# Fitting a helical minibinder to a CBS domain protein

Our target is a CBS domain-containing protein from Alteromonadaceae, possibly just one domain of it.

Target sequence: MYIHEVMTNNTEILPSNTTVMETAKKMAEMKAGLMPVYNNDKLVGIVTDRDLVVNAVAKGVSLDDSISSILSEPVLYCFKDDDTDTVLGNMSKNEVQRLVVLDSEENKQLVGVVSVGDIASKCESSDTAKSIVDCCKHYH

We begin with a helical minibinder of 83 residues.

Starting sequence: SSPEEMLKLFKRAEELLDEFSDFVLEKIVSGKISPKLLSFLAENYAKFQKEMQNGDFDRLKKQLEEAKRKFEELKKEEEEENN

The site is mostly helical. At one end, the target offers a greasy patch around Ala129, Ile132 and Cys136, with Tyr139 nearby. Its charged Asp49 and Arg50 occupy the middle, and Ala24, Val53 and Val57 line the other end. The binder lays its first helix along this surface, supported by its second.

Whatever we say about binding comes from interface predictions, so structures and outcomes alike are computed, not measured. Each variant is built on, and compared with, the best design so far, which we call the baseline.

## 1. P3K + M6I

With P3K + M6I, computed binding goes down. Near the start of helix 1, proline rests against the target's Lys130, whereas lysine only grazes it, perhaps because like charges repel. Isoleucine keeps methionine's contact with target Val133. The binder's Phe10 also loses target Ile132, but we cannot blame either substitution alone.

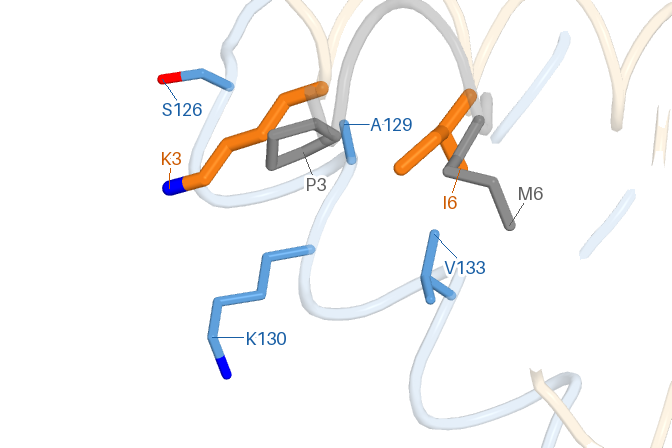
P3K + M6I near target Ser126, Ala129, Lys130 and Val133, with old side chains gray, new ones orange and target residues blue. The close-ups each come from a single predicted structure, whose polar contacts are dashed; the discussion ignores those that don't recur across predictions.

## 2. S21V + I28M

S21V + I28M is predicted to be harmless. In mid-helix 1, valine keeps serine's contact with the target's Asp49 and adds Arg50 and Val53. Methionine holds on to target Val57 and Leu63 but gives up Met21 and Ala24. Gain and loss may cancel, and the baseline stays.

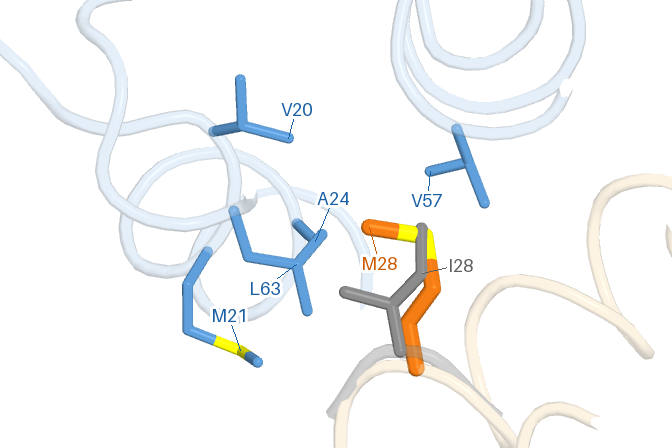
I28M near target Met21, Ala24, Val57 and Leu63.

## 3. L17P + V29I + L38V

Computed binding falls sharply with L17P + V29I + L38V. The original residues touch the target's Arg50, its Ala24 and Lys25, and its Val57, respectively. The variant has no reliable pose to inspect. Proline in mid-helix is a natural suspect, since it breaks backbone hydrogen bonding, but it is not tested alone.

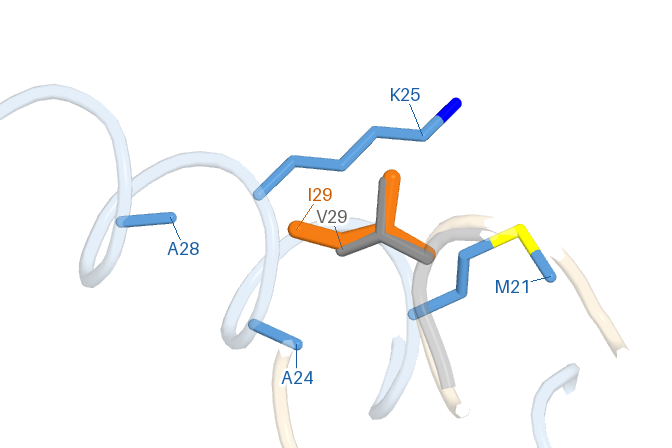
V29I near target Met21, Ala24, Lys25 and Ala28.

## 4. L7M + V24H + I33V

L7M + V24H + I33V is predicted to be harmful. The binder's Leu7 sits among target Cys123, Ala129 and Ile132, its Val24 meets target Val53, and its loop residue Ile33 meets target Leu63. Polar histidine may suit a greasy neighbor poorly, but the variant's placement is too uncertain to tell.

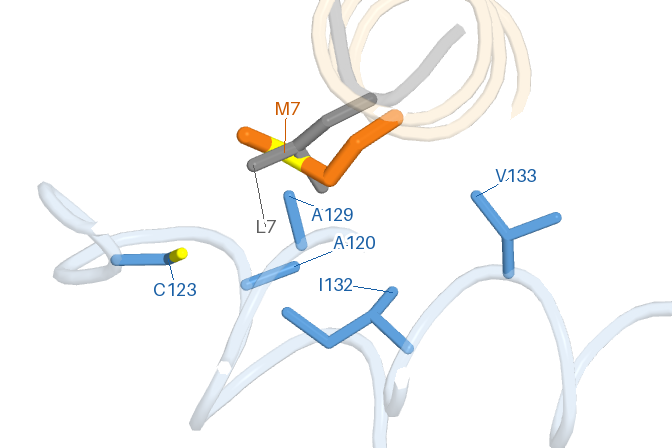
L7M near target Cys123, Ala129 and Ile132.

## 5. P3I + I28V

For P3I + I28V, computed binding holds steady. Isoleucine at position 3 adds the target's Ala129 to Lys130, while the shorter valine at 28 keeps target Val57 and Leu63 but loses Met21 and Ala24. Those last contacts look dispensable, as in variant 2. We keep the baseline.

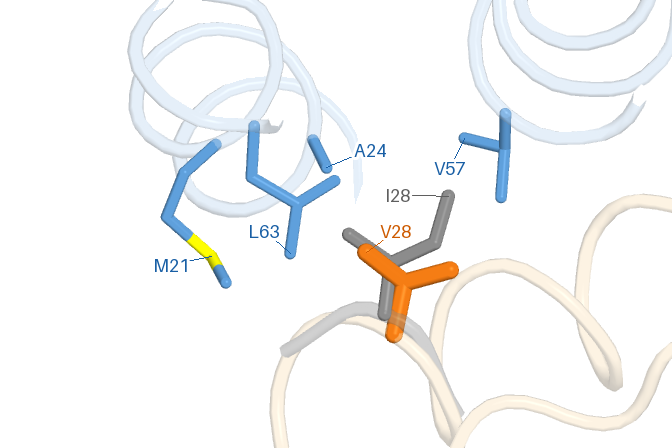
I28V near target Met21, Ala24, Val57 and Leu63.

## 6. L7E + Q49F

L7E + Q49F is predicted to be very harmful. Glutamate brings a charge to leucine's nonpolar niche by the target's Ala129 and Ile132, and phenylalanine replaces a helix 2 glutamine that touches target Tyr139. Burying charge could be costly, although no dependable pose emerges and either substitution may contribute.

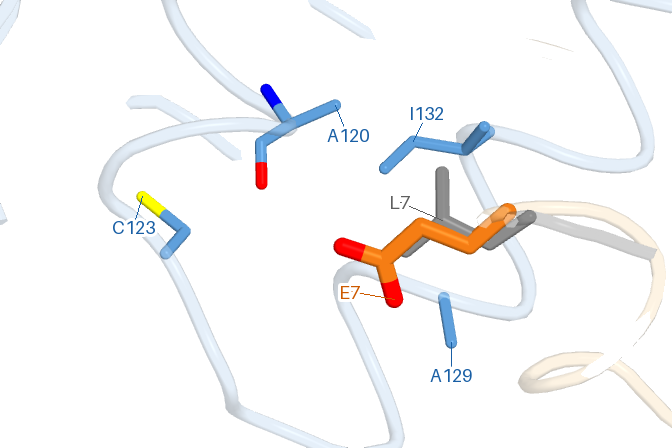
L7E near target Ala120, Cys123, Ala129 and Ile132.

## 7. L7V

L7V sends computed binding up by a large margin. Valine keeps the target's Ala129 and Ile132 and lets go of Cys123. The binder's Phe10 gains target Gly117 and Tyr139, and its Glu14 now hydrogen-bonds to that tyrosine. Some polar contacts disappear, including the salt bridge from binder Asp18 to target Arg50.

A smaller nonpolar side chain plausibly lets the helix settle more snugly. This becomes our baseline.

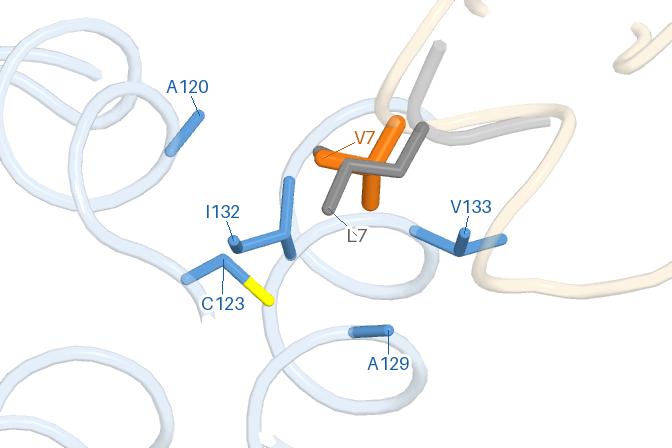
L7V near target Ala120, Cys123, Ala129 and Ile132.

## 8. F10W

Computed binding drops with F10W. Phenylalanine in helix 1 nestles among the target's Val116, Gly117, Ala120, Ile132, Cys136 and Tyr139. Tryptophan loses Ile132 and Tyr139, and binder Glu14 loses its hydrogen bond to the tyrosine. The larger ring seems to fit this pocket less well.

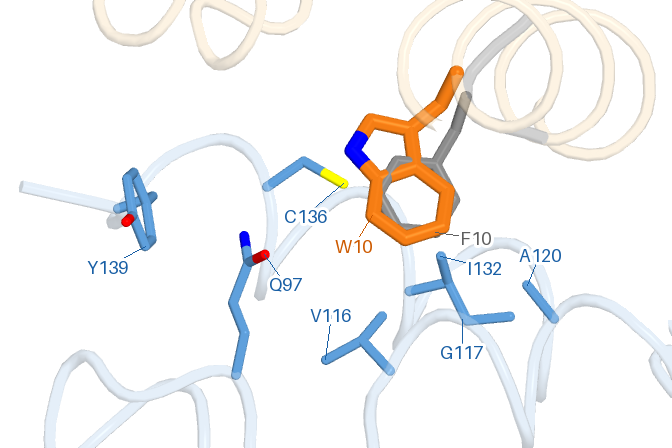
F10W near target Val116, Gly117, Ile132, Cys136 and Tyr139.

## 9. P3A + D18P + L25I

The prediction for P3A + D18P + L25I is severe harm. Alanine keeps proline's contacts, and isoleucine trades the target's Met27 for Ala28, Asp49 and Leu52. Proline at 18 removes a like charge beside target Asp49 but makes no lasting contact. The contacts hardly explain the fall, though proline may distort helix 1.

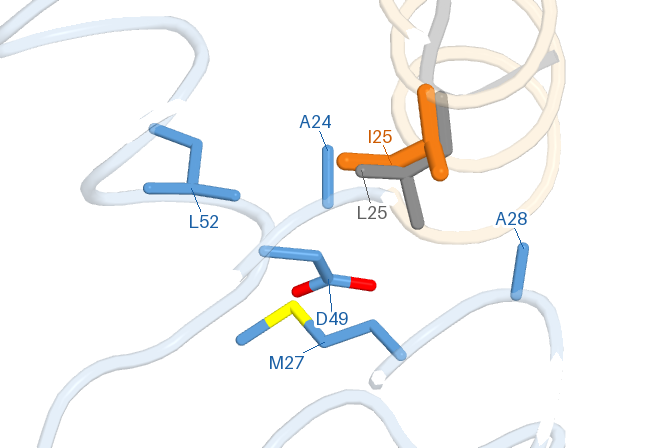
L25I near target Ala24, Met27, Ala28, Asp49 and Leu52.

## 10. E4L

E4L leaves computed binding about level. Early in helix 1, glutamate hydrogen-bonds to the target's Ser126, while leucine leans on Ala129 instead. Binder Val7 also picks up target Ala120. It looks like an even trade of polar for nonpolar contact, and we do not carry it forward here.

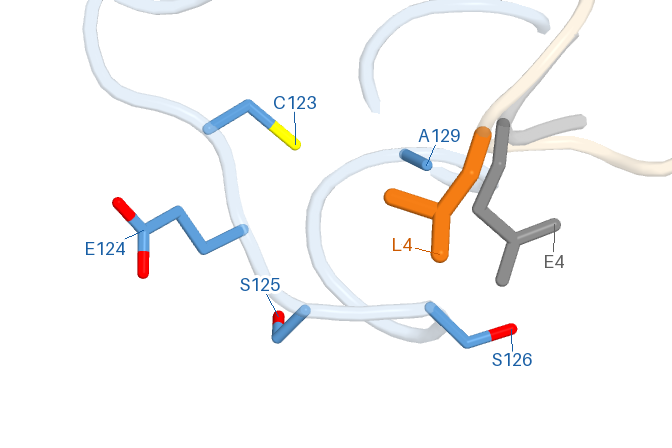
E4L near target Ser126 and Ala129.

## 11. Q49R + M52Q

With Q49R + M52Q in helix 2, computed binding declines. Both original residues touch the target's Tyr139. Arginine hydrogen-bonds to it but brings positive charge near target Arg50 and Arg98, while the new glutamine merely brushes Cys136 and Lys137. Binder Phe10 and Glu14 lose contacts with the tyrosine too. Repulsion, poorer packing or both could be responsible.

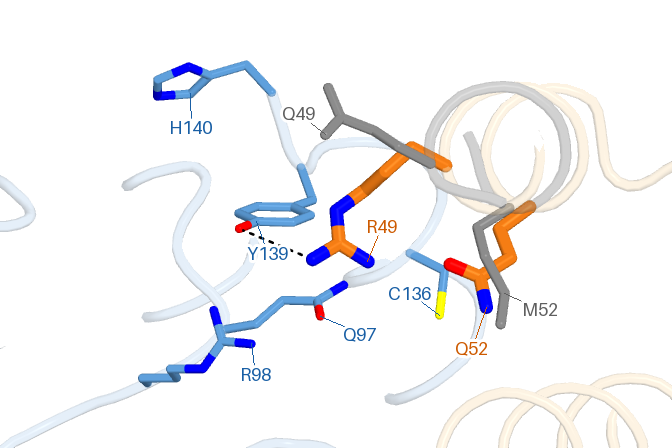
Q49R + M52Q near target Arg98, Cys136, Tyr139 and His140.

## 12. D22G + A42L + M52L

D22G + A42L + M52L is predicted to be helpful. Position 22 has no stable target contact before or after. In helix 2, alanine at 42 scarcely reaches the target's Ala58, whereas leucine meets both Val54 and Ala58. Leucine at 52 preserves methionine's contact with target Tyr139.

The added nonpolar packing is a tempting explanation, but no substitution is isolated. All three enter the baseline.

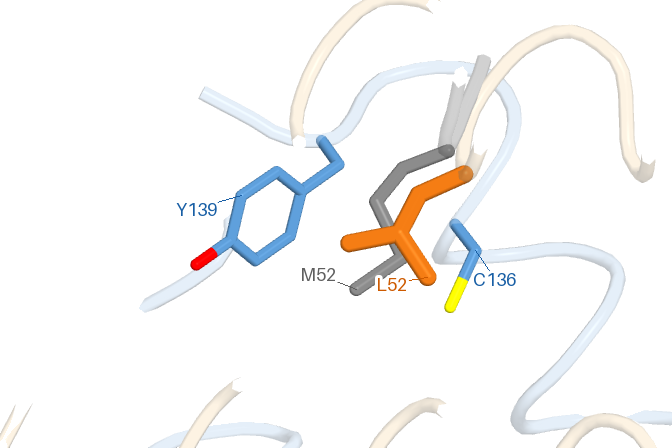
M52L near target Cys136 and Tyr139.

## 13. L17K

Computed binding plunges with L17K. In this baseline, the helix 1 leucine only skims the target's Tyr139, and lysine finds no steady partner. Binder Gln53 loses target Lys137, but such small changes explain little. Perhaps leucine supports the binder's own core, or a positive charge is unwelcome near target Arg50.

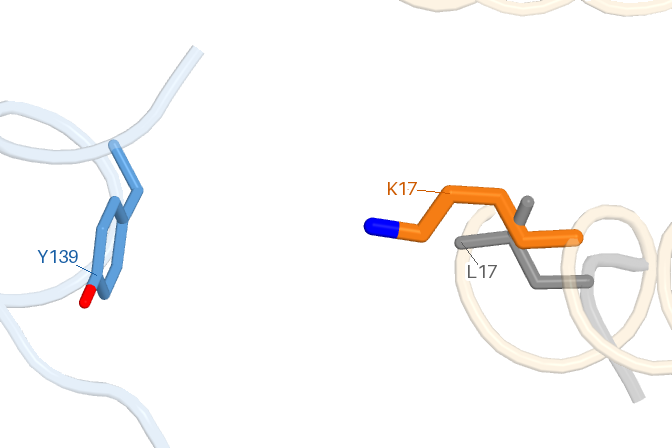
L17K near target Tyr139.

## 14. S21K + Q53Y

S21K + Q53Y is predicted to do great harm. The binder's Ser21 hydrogen-bonds to target Asp49, and its Gln53 to the backbone of target Tyr139. Both replacements are bulkier, and lysine might crowd the interface or repel target Arg50. Without a trustworthy pose, that remains a guess.

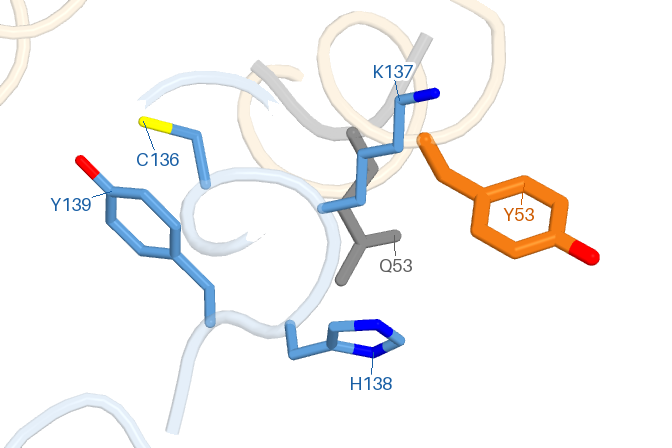
Q53Y near target Cys136, Lys137, His138 and Tyr139.

## 15. E4L + S21V

Computed binding goes up with E4L + S21V. Leucine gives up the hydrogen bond to the target's Ser126 and lies against Glu124, Ser125 and Ala129. Valine exchanges serine's hydrogen bond to target Asp49 for packing against Asp49 and Arg50. Binder Val7 gains target Ala120 and Cys123.

Each substitution appeared earlier in a neutral variant, so the benefit may depend on their pairing or on the changed background. Both join the baseline.

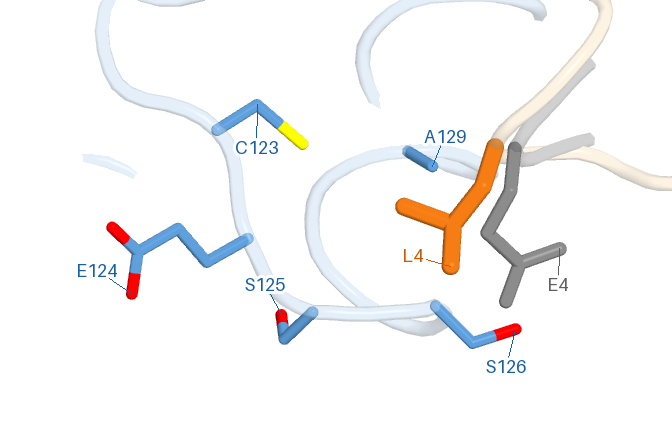
E4L near target Glu124, Ser125, Ser126 and Ala129.

## 16. P3I

On its own, P3I is predicted to be harmless. Isoleucine adds the target's Ser126 and Val133 to proline's Ala129 and Lys130, while binder Leu4 loses Ala129. The wider contact brings no clear predicted gain, so proline stays.

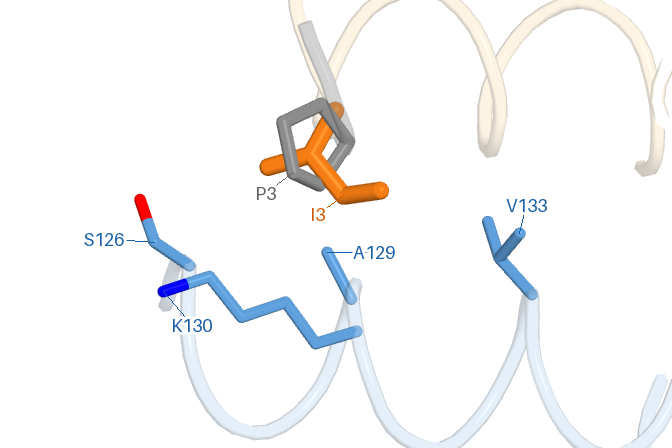
P3I near target Ser126, Ala129, Lys130 and Val133.

## 17. L17F

L17F takes computed binding steeply down. Leucine now touches the target's Arg50 and Tyr139, whereas phenylalanine only glances off Arg50. The binder's Tyr45 and Phe48 move onto the tyrosine, and its Phe10 loses target Ile132. Taken with the lysine result, this suggests that position 17 needs leucine's shape as well as its nonpolar character.

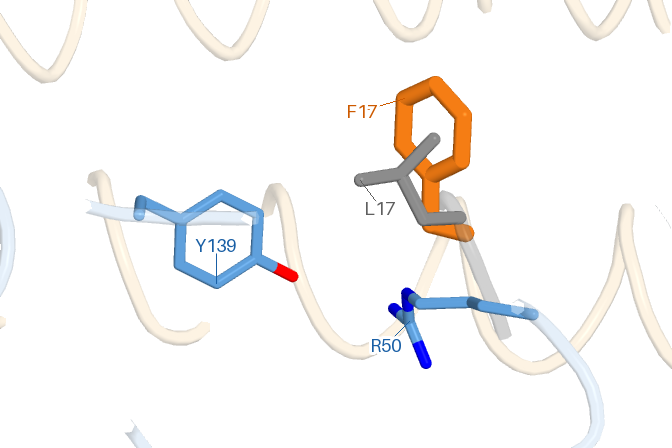
L17F near target Arg50 and Tyr139.

## 18. P3I + E26S

We see essentially no change in computed binding with P3I + E26S. Isoleucine repeats its contacts from variant 16, and position 26 in helix 1 has no persistent target partner as either glutamate or serine. The baseline stands.

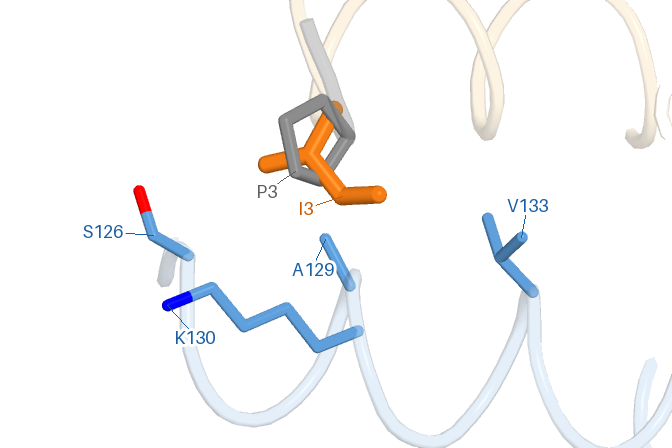
P3I near target Ser126, Ala129, Lys130 and Val133.

## What this target wants

The best design is variant 15, carrying E4L + L7V + S21V + D22G + A42L + M52L. Its modelled interface is confident, and its computed binding is far above that of the starting design.

Final sequence: SSPLEMVKLFKRAEELLDEFVGFVLEKIVSGKISPKLLSFLLENYAKFQKELQNGDFDRLKKQLEEAKRKFEELKKEEEEENN

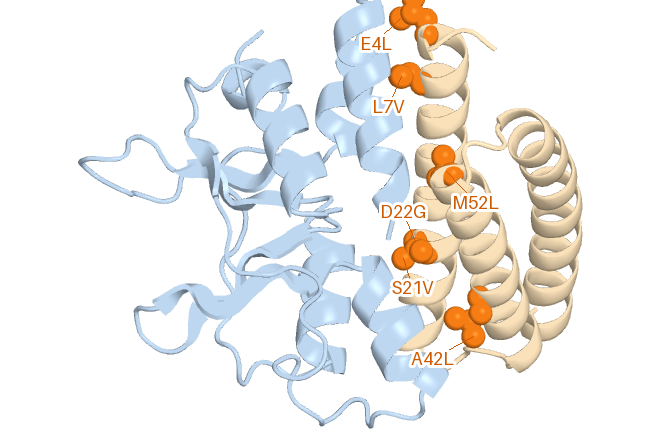
The final complex, with the target pale blue, the binder pale orange and side chains that differ from the start as orange spheres.

The predictions favor a well-fitted nonpolar stripe along the binder's first helix. The clearest preferences are a small valine at 7 against the target's Ala129 and Ile132, phenylalanine at 10 in the adjoining pocket, and leucine at 17 by target Arg50 and Tyr139. Leucine at 4 with valine at 21, and leucines at 42 and 52, are favored too, though only as parts of combinations. Binder positions 3, 26 and 28 appear more forgiving.

The favored design also keeps polar anchors. Its Glu14 and Asp18 form salt bridges with target Arg50, its Glu14 hydrogen-bonds to target Tyr139, and its Gln49 and Gln53 bond to that tyrosine's backbone.

The predictions argue against larger rings at binder positions 10 and 17, and against lysine at 17. On evidence from combined substitutions, they also discourage proline in the middle of helix 1, charge at position 7, and new positive charge near the target's Arg50.